Researcher: The target is a type II toxin-antitoxin system RelE/ParE family toxin from Actinomycetes.

Target sequence: MALSFDPEAAERWKSLCASDKPYERAVRAAVGTVLRRLDQAPELHRVGAIQFGTTPTTWARTVDAGLGADWIVIWTTETEREIRILRIEPTPSL

Starting minibinder sequence: SKRRLERALAEVARRYGLKIEVYEDGSGRLRVYVEPPTTSYREVLRRYMYIILRIVAIYKRPA

Co-folded model of the target and the binder:
């Protein structure tokens, strides 16, 4: 059981993992917890997430990194064991 | 708080032509389901996903 990543999400995740900026390291830690839960306990991935009735089903949740804007993790499921990470990004300014 | 969340989401649902359900699961946690008028996640993301996520985050904070 492994997560797959769309290119946009993979690029963002690599950037977060490579950063030595304190804010981005906090984001990496918070996002990493979500990704770890998705990988380890996929039946629990729905906790704290909103379900969107797209095809395939899309899930999204906010991630609190402390200071600064919340981040968002967006993924799809075709089955409980097939999770594709679509987006990892900060909440846009309004 | 469930009712306040429902009211906040009802305005967004009317504005964007969505069907939004708020319900409690077996453990008492609030869950949100959005039925969009399109099946494309990119359209959902572009138009209203961030707005809905922000509203839910404000009203679903743990006690």
């Amino acid at each position: 059981m492994a997560l797959s990543f769309d290119p946009e999400a993979a690029e963002r995740w690599k950037s977060l993992c490579a950063s030595d900026k304190p804010y981005e390291r906090a984001v990496r830690a918070a996002v990493g917890t979500v990704l770890r839960r998705l990988d380890q306990a996929p039946e629990l991935h729905r906790v704290g997430a909103i379900q969107f009735g797209t095809t395939p089903t899309t899930w999204a949740r906010t991630v609190d990194a402390g200071l600064g804007a919340d981040w968002i993790v967006i993924w799809t499921t075709e089955t409980e064991r097939e999770i594709r990470i679509l987006r990892i990004e900060p909440t846009p300014s309004l | 708080s469930k009712r306040r969340l429902e009211r906040a989401l009802a305005e967004v649902a009317r504005r964007y032509g969505l069907k939004i359900e708020v319900y409690e699961d077996g453990s008492g946690r609030l869950r949100v389901y959005v039925e969009p008028p399109t099946t494309s996640y990119r359209e959902v993301l572009r138009r209203y996903m961030y707005i809905i996520l922000r509203i839910v985050a404000i009203y679903k904070r743990p006690a």

Modeller: All the structures and effects on binding discussed here are computed predictions, not laboratory measurements.

Researcher: What happens with histidine in place of the binder's Val34?

Modeller: Val34, in the binder's second strand, forms backbone hydrogen bonds with target Gln51 and Gly53 and rests against Phe52. The variant is expected to be a far weaker binder, so the starting design remains the baseline. His34 only grazes Gly53, and the binder shifts position. The larger, more polar ring probably disrupts the pairing of the strands.

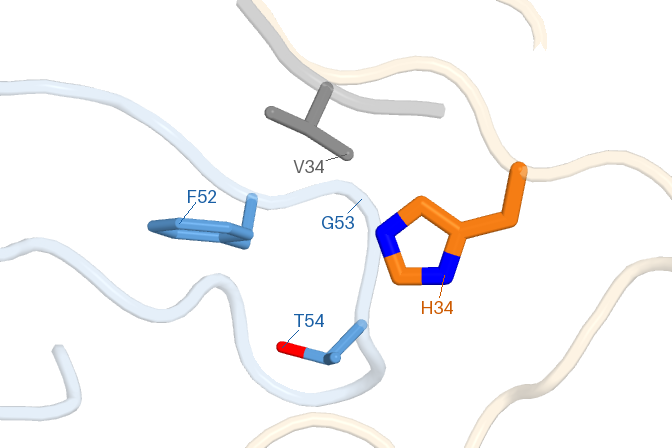
Histidine (orange) in place of Val34 (gray), with target Phe52, Gly53 and Thr54 (blue) and the old binder overlaid on the new pose. Dashes in these pictures mark polar contacts in a single prediction; some don't hold up in repeat predictions, and the text doesn't count them.

Researcher: And alanine in place of Val56?

Modeller: This valine, in the binder's second helix, leans on target Ile50. A stronger binder is expected, and this becomes the baseline. Ala56 lightly touches target Ile50, Thr62 and Ile72, while binder Ile52 gains contact with target Phe52. A smaller side chain may let the helix settle differently against this hydrophobic patch.

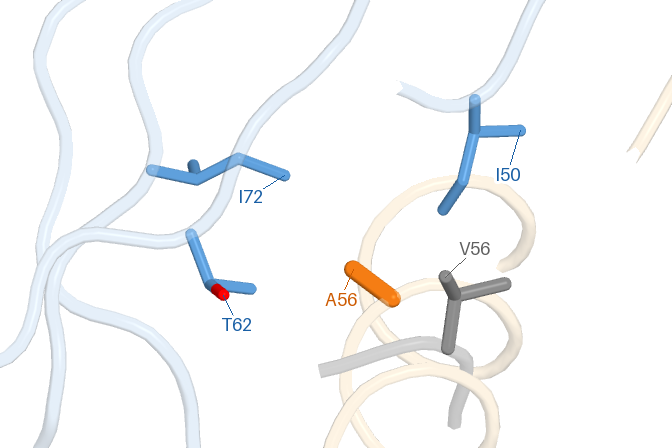
Alanine in place of Val56 near target Ile50, Thr62 and Ile72, with the old binder overlaid on the new pose.

Researcher: What about leucine in place of both Met49 and Arg54?

Modeller: On that helix, Met49 contacts target Ile74 and Arg87, and Arg54 brushes target Leu94. The pair is expected to make a much weaker binder and is dropped. No reliable binding arrangement emerges, and this step alone cannot separate the two changes.

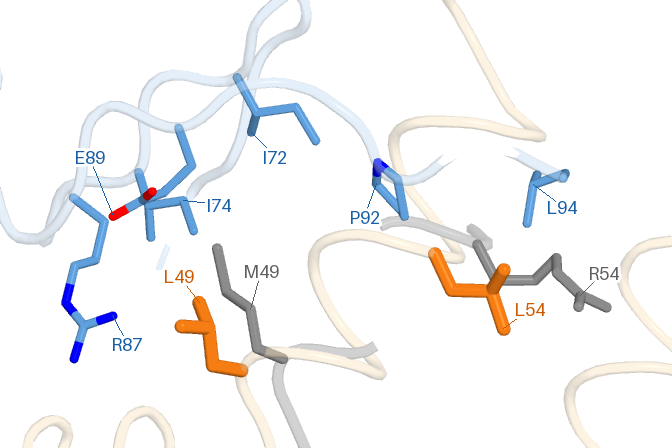
Leucine in place of Met49 and Arg54, with target Ile72, Ile74, Arg87, Glu89, Pro92 and Leu94.

Researcher: Glutamate in place of Tyr33, with alanine in place of Val34?

Modeller: Tyr33 lies against target Gln51 and Gly53, the residues whose backbone Val34 bonds to beside Phe52. This design is expected to be a far weaker binder, so the baseline stands. Its placement on the target is uncertain. Both new residues favor strands less than the old ones, which may undermine the pairing.

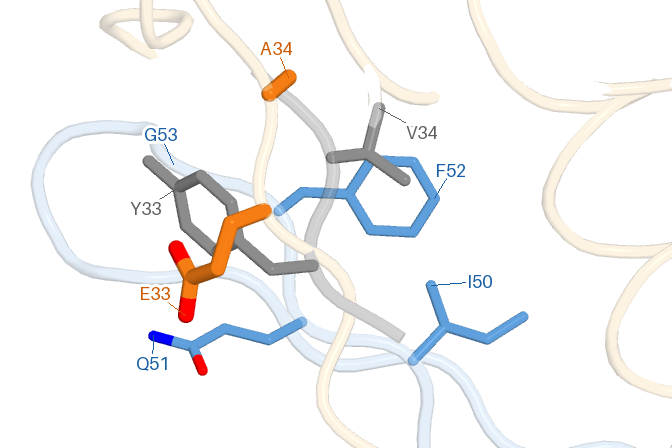
Glutamate in place of Tyr33 and alanine in place of Val34, overlaid on the earlier pose beside target Ile50, Gln51, Phe52 and Gly53.

Researcher: What does leucine in place of Arg54 do alone?

Modeller: Arg54 has only its glancing contact with target Leu94. A much weaker binder is expected, and the change is discarded. Again there is no dependable pose, so this change could account for the earlier loss without Met49 being involved. The contacts do not explain so large an effect.

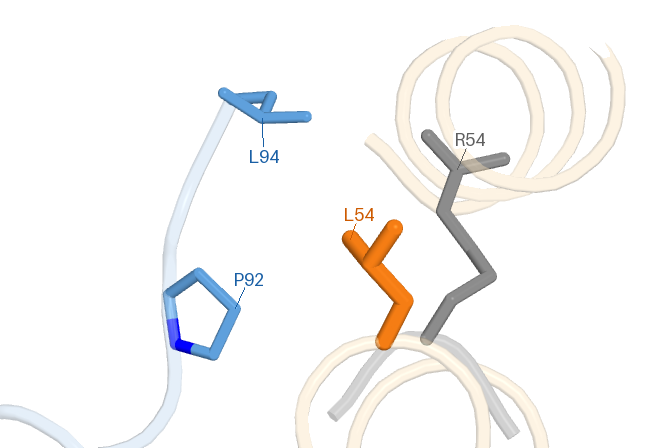
Leucine in place of Arg54, near target Pro92 and Leu94.

Researcher: How about glycine in place of Ser27?

Modeller: Ser27 sits in a binder loop with no lasting target contact. Predicted binding is about the same, and serine stays. Glycine makes no steady contact either, which probably explains the indifference.

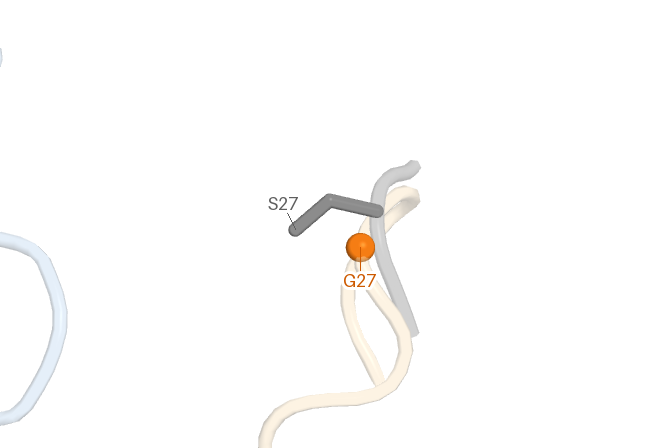
Glycine in place of Ser27, with no target residue near enough to show.

Researcher: Asparagine in place of Tyr23, together with leucine in place of Tyr59?

Modeller: Tyr23, in the binder's first strand, grazes target Gln51, while Tyr59, on the second helix, meets target Gly48 and Ile50. The result is expected to be a weaker binder and is not kept. Asn23 has no steady contact, Leu59 retains only Ile50, and binder Val32 loses its contact with Ile50. Packing there may loosen, though neither change is isolated.

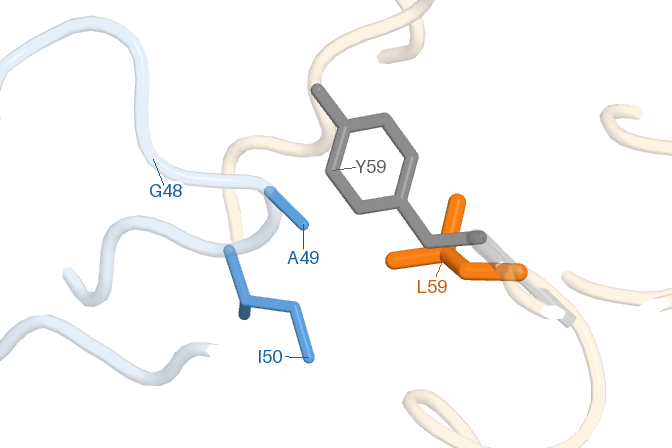
Leucine in place of Tyr59, beside target Gly48, Ala49 and Ile50.

Researcher: What follows from isoleucine in place of Thr38?

Modeller: Thr38, in the loop before the binder's second helix, just reaches target Thr54. Isoleucine is expected to give a far weaker binder, so threonine stays. The variant cannot be placed with confidence. The small polar residue may help shape the loop, but its slight target contact does not explain the loss.

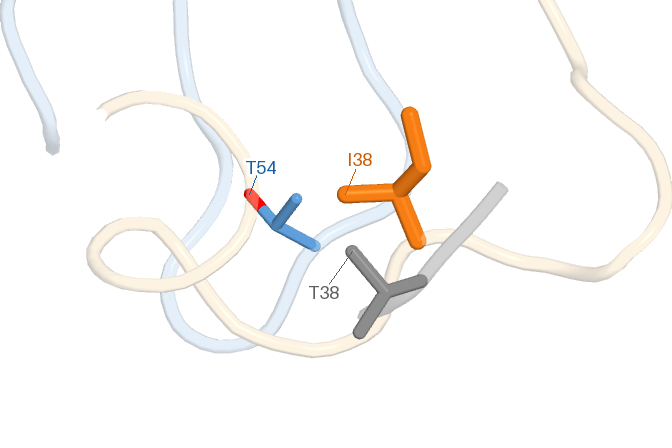
Isoleucine in place of Thr38, next to target Thr54.

Researcher: And isoleucine in place of Leu53, with glutamate in place of Lys60?

Modeller: From the second helix, Leu53 contacts target Ile72 and Pro92, and Lys60 forms a salt bridge with target Asp70. A comparable binder is expected, leaving the baseline unchanged. Ile53 meets target Thr91, Glu60 hydrogen-bonds to target Thr62, and binder Arg31 rests on target Arg46. The new contacts may offset those lost.

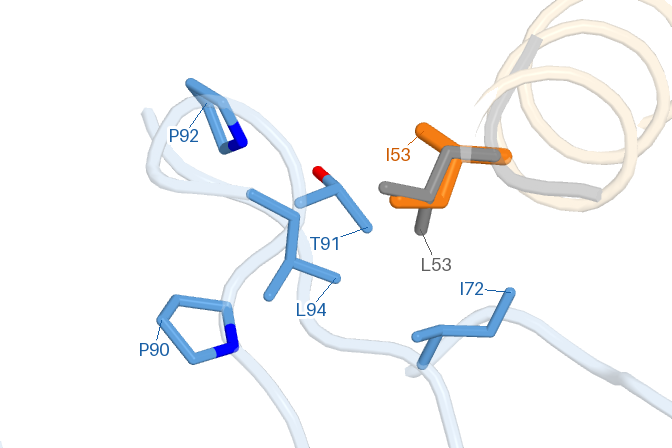
Isoleucine in place of Leu53, among target Ile72, Pro90, Thr91, Pro92 and Leu94.

Researcher: Threonine in place of Pro36, plus tyrosine in place of Leu53?

Modeller: Pro36, in the loop after the second strand, lies on target Gly53, and Leu53 on target Ile72 and Pro92. Expected binding hardly moves, and neither change is adopted. Thr36 contacts target Phe52. Tyr53 keeps leucine's partners, adding target Thr91 and a hydrogen bond to Glu89. There seems to be room for a ring, though extra contacts bring no evident net gain.

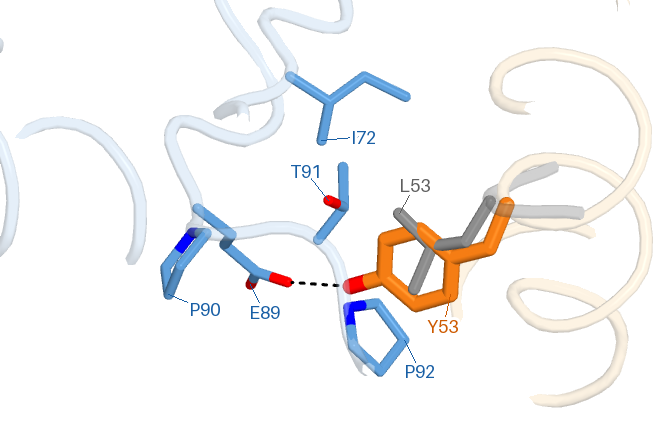
Tyrosine in place of Leu53, with target Ile72, Glu89, Pro90, Thr91 and Pro92.

Researcher: What about tyrosine in place of Glu35 and glycine in place of Leu53?

Modeller: Glu35, on the second strand, has no steady target partner, whereas Leu53 has Ile72 and Pro92. This is expected to be a much weaker binder and is set aside. Tyr35 finds no partner either, and Gly53 only skims target Ile72, Thr91 and Pro92. Glycine is the likelier cause, since it removes packing and tends to destabilize helices, but this step does not isolate it.

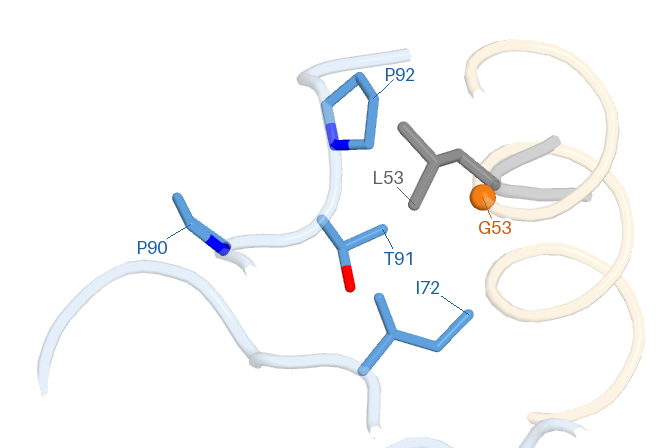
Glycine in place of Leu53, with target Ile72, Pro90, Thr91 and Pro92.

Researcher: How does alanine in place of Val32 fare?

Modeller: Val32, on the second strand, sits against target Ile50 and shares a backbone hydrogen bond with Gln51. A weaker binder is expected, so valine remains. Ala32 keeps both interactions, suggesting that the cost lies in burying less hydrophobic surface or in a less stable strand.

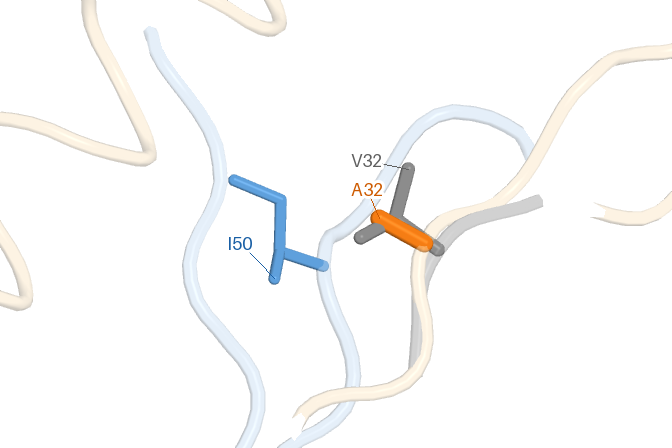
Alanine in place of Val32, beside target Ile50.

Researcher: And leucine in place of Val32?

Modeller: Starting from the same contacts with target Ile50 and Gln51, this is expected to be neither a stronger nor a weaker binder, and the baseline holds. Leu32 preserves both. Taken with alanine, it suggests that valine supplies enough bulk and more adds little.

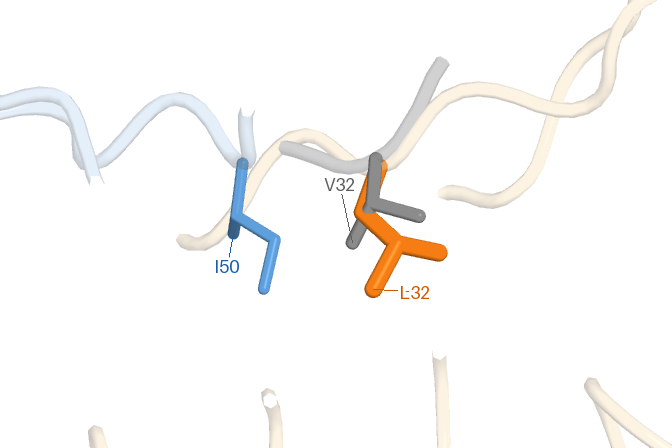
Leucine in place of Val32, beside target Ile50.

Researcher: Leucine in place of Ile55, with valine in place of Tyr59?

Modeller: Both helix residues touch target Ile50, and Tyr59 also reaches Gly48. The variant is expected to bind about as well and is not carried forward. Leu55 contacts target Phe52, while Val59 stays on Ile50. The ring at binder position 59 therefore seems dispensable here, and the earlier loss may reflect Asn23 or leucine's particular shape.

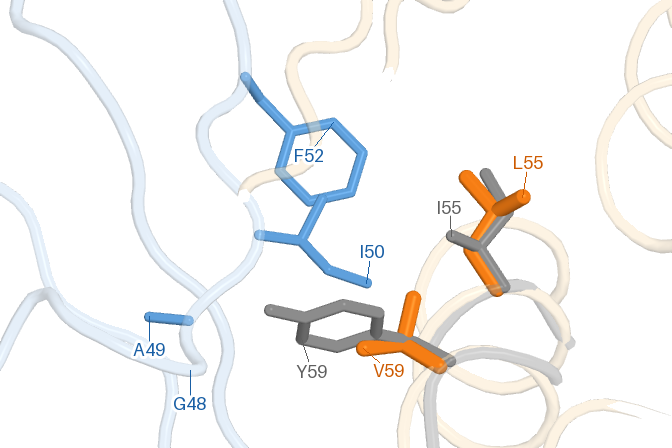
Leucine in place of Ile55 and valine in place of Tyr59, with target Gly48, Ala49, Ile50 and Phe52.

Researcher: What does lysine in place of Arg31 do?

Modeller: Arg31, on the second strand, brushes target Arg46 and Val47. Predicted strength is essentially unchanged, and arginine stays. Lys31 has no persistent contact, so those light touches probably contribute little.

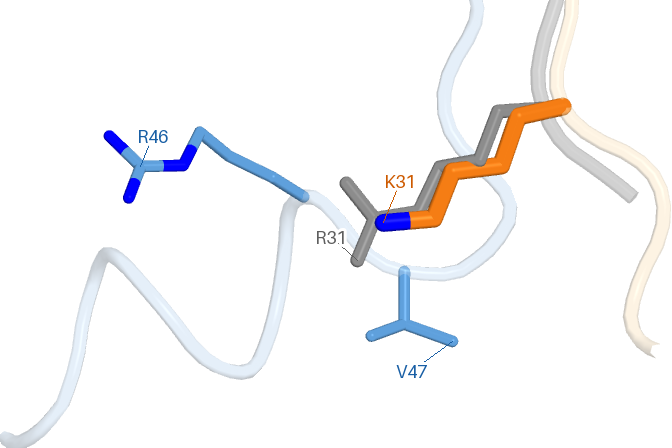
Lysine in place of Arg31, near target Arg46 and Val47.

Researcher: And lysine in place of Tyr33, with phenylalanine in place of Pro36?

Modeller: Tyr33 rests on target Gln51 and Gly53, and Pro36 on Gly53. This design is expected to be a stronger binder and becomes the baseline. Lys33 keeps Gln51, and Phe36 meets target Phe52. Binder Arg31 now hydrogen-bonds to the backbone of target Gly48, and Val32 gains a backbone bond with target Ala49, although binder Arg29 and Leu53 lose target Val47 and Ile72, respectively. Longer strand pairing and aromatic packing may both help, but neither change can be credited alone.

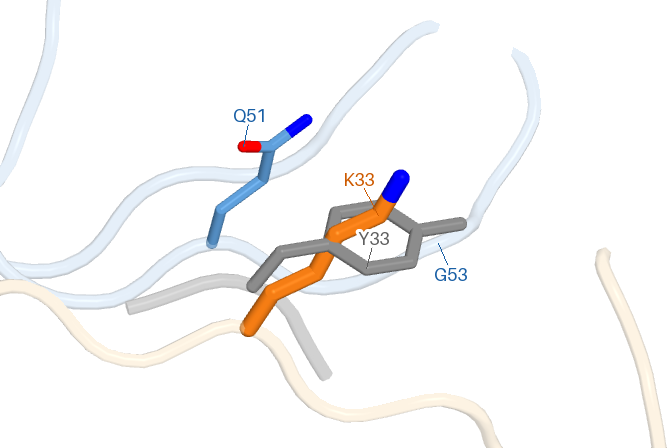
Lysine in place of Tyr33, with target Gln51 and Gly53.

Researcher: Which design comes out best overall?

Modeller: That one, carrying lysine in place of Tyr33, phenylalanine in place of Pro36 and alanine in place of Val56. It is expected to be a far stronger binder than the start, and its interface is predicted with confidence.

Final sequence: SKRRLERALAEVARRYGLKIEVYEDGSGRLRVKVEFPTTSYREVLRRYMYIILRIAAIYKRPA

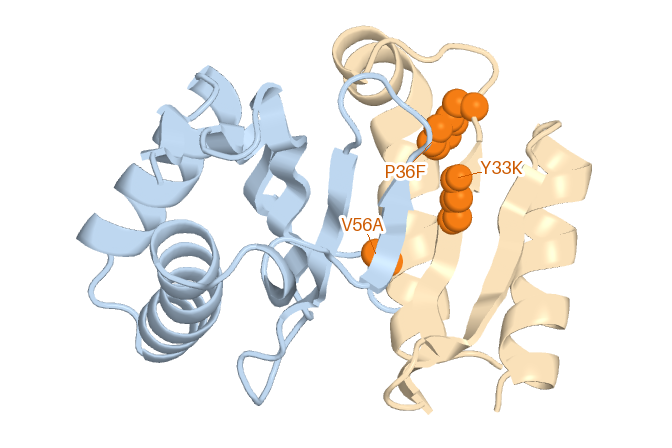
The whole final complex, with the target pale blue, the binder pale orange and side chains that differ from the start as orange spheres.

Researcher: So what does this target want from a binder?

Modeller: The predictions favor a strand that pairs with target Ala49, Gln51 and Gly53 through binder positions 32 and 34, laying hydrophobic side chains on target Ile50 and Phe52. Valine or leucine suits 32, valine suits 34, and lysine at 33 with phenylalanine at 36 is favored as a pair.

Alongside, they favor a helix whose Leu45, Met49 and Ile52 cover target Leu86, Ile74 and Phe52. Binder position 56 does better with small alanine than with valine, while 53 appears to need a substantial side chain such as leucine, isoleucine or tyrosine.

They disfavor histidine at 34, alanine at 32 and the combinations containing alanine at 34, glycine at 53 or asparagine at 23. They also favor keeping Thr38 and Arg54, where the hydrophobic replacements tried are predicted to be very costly even though both residues hardly touch the target.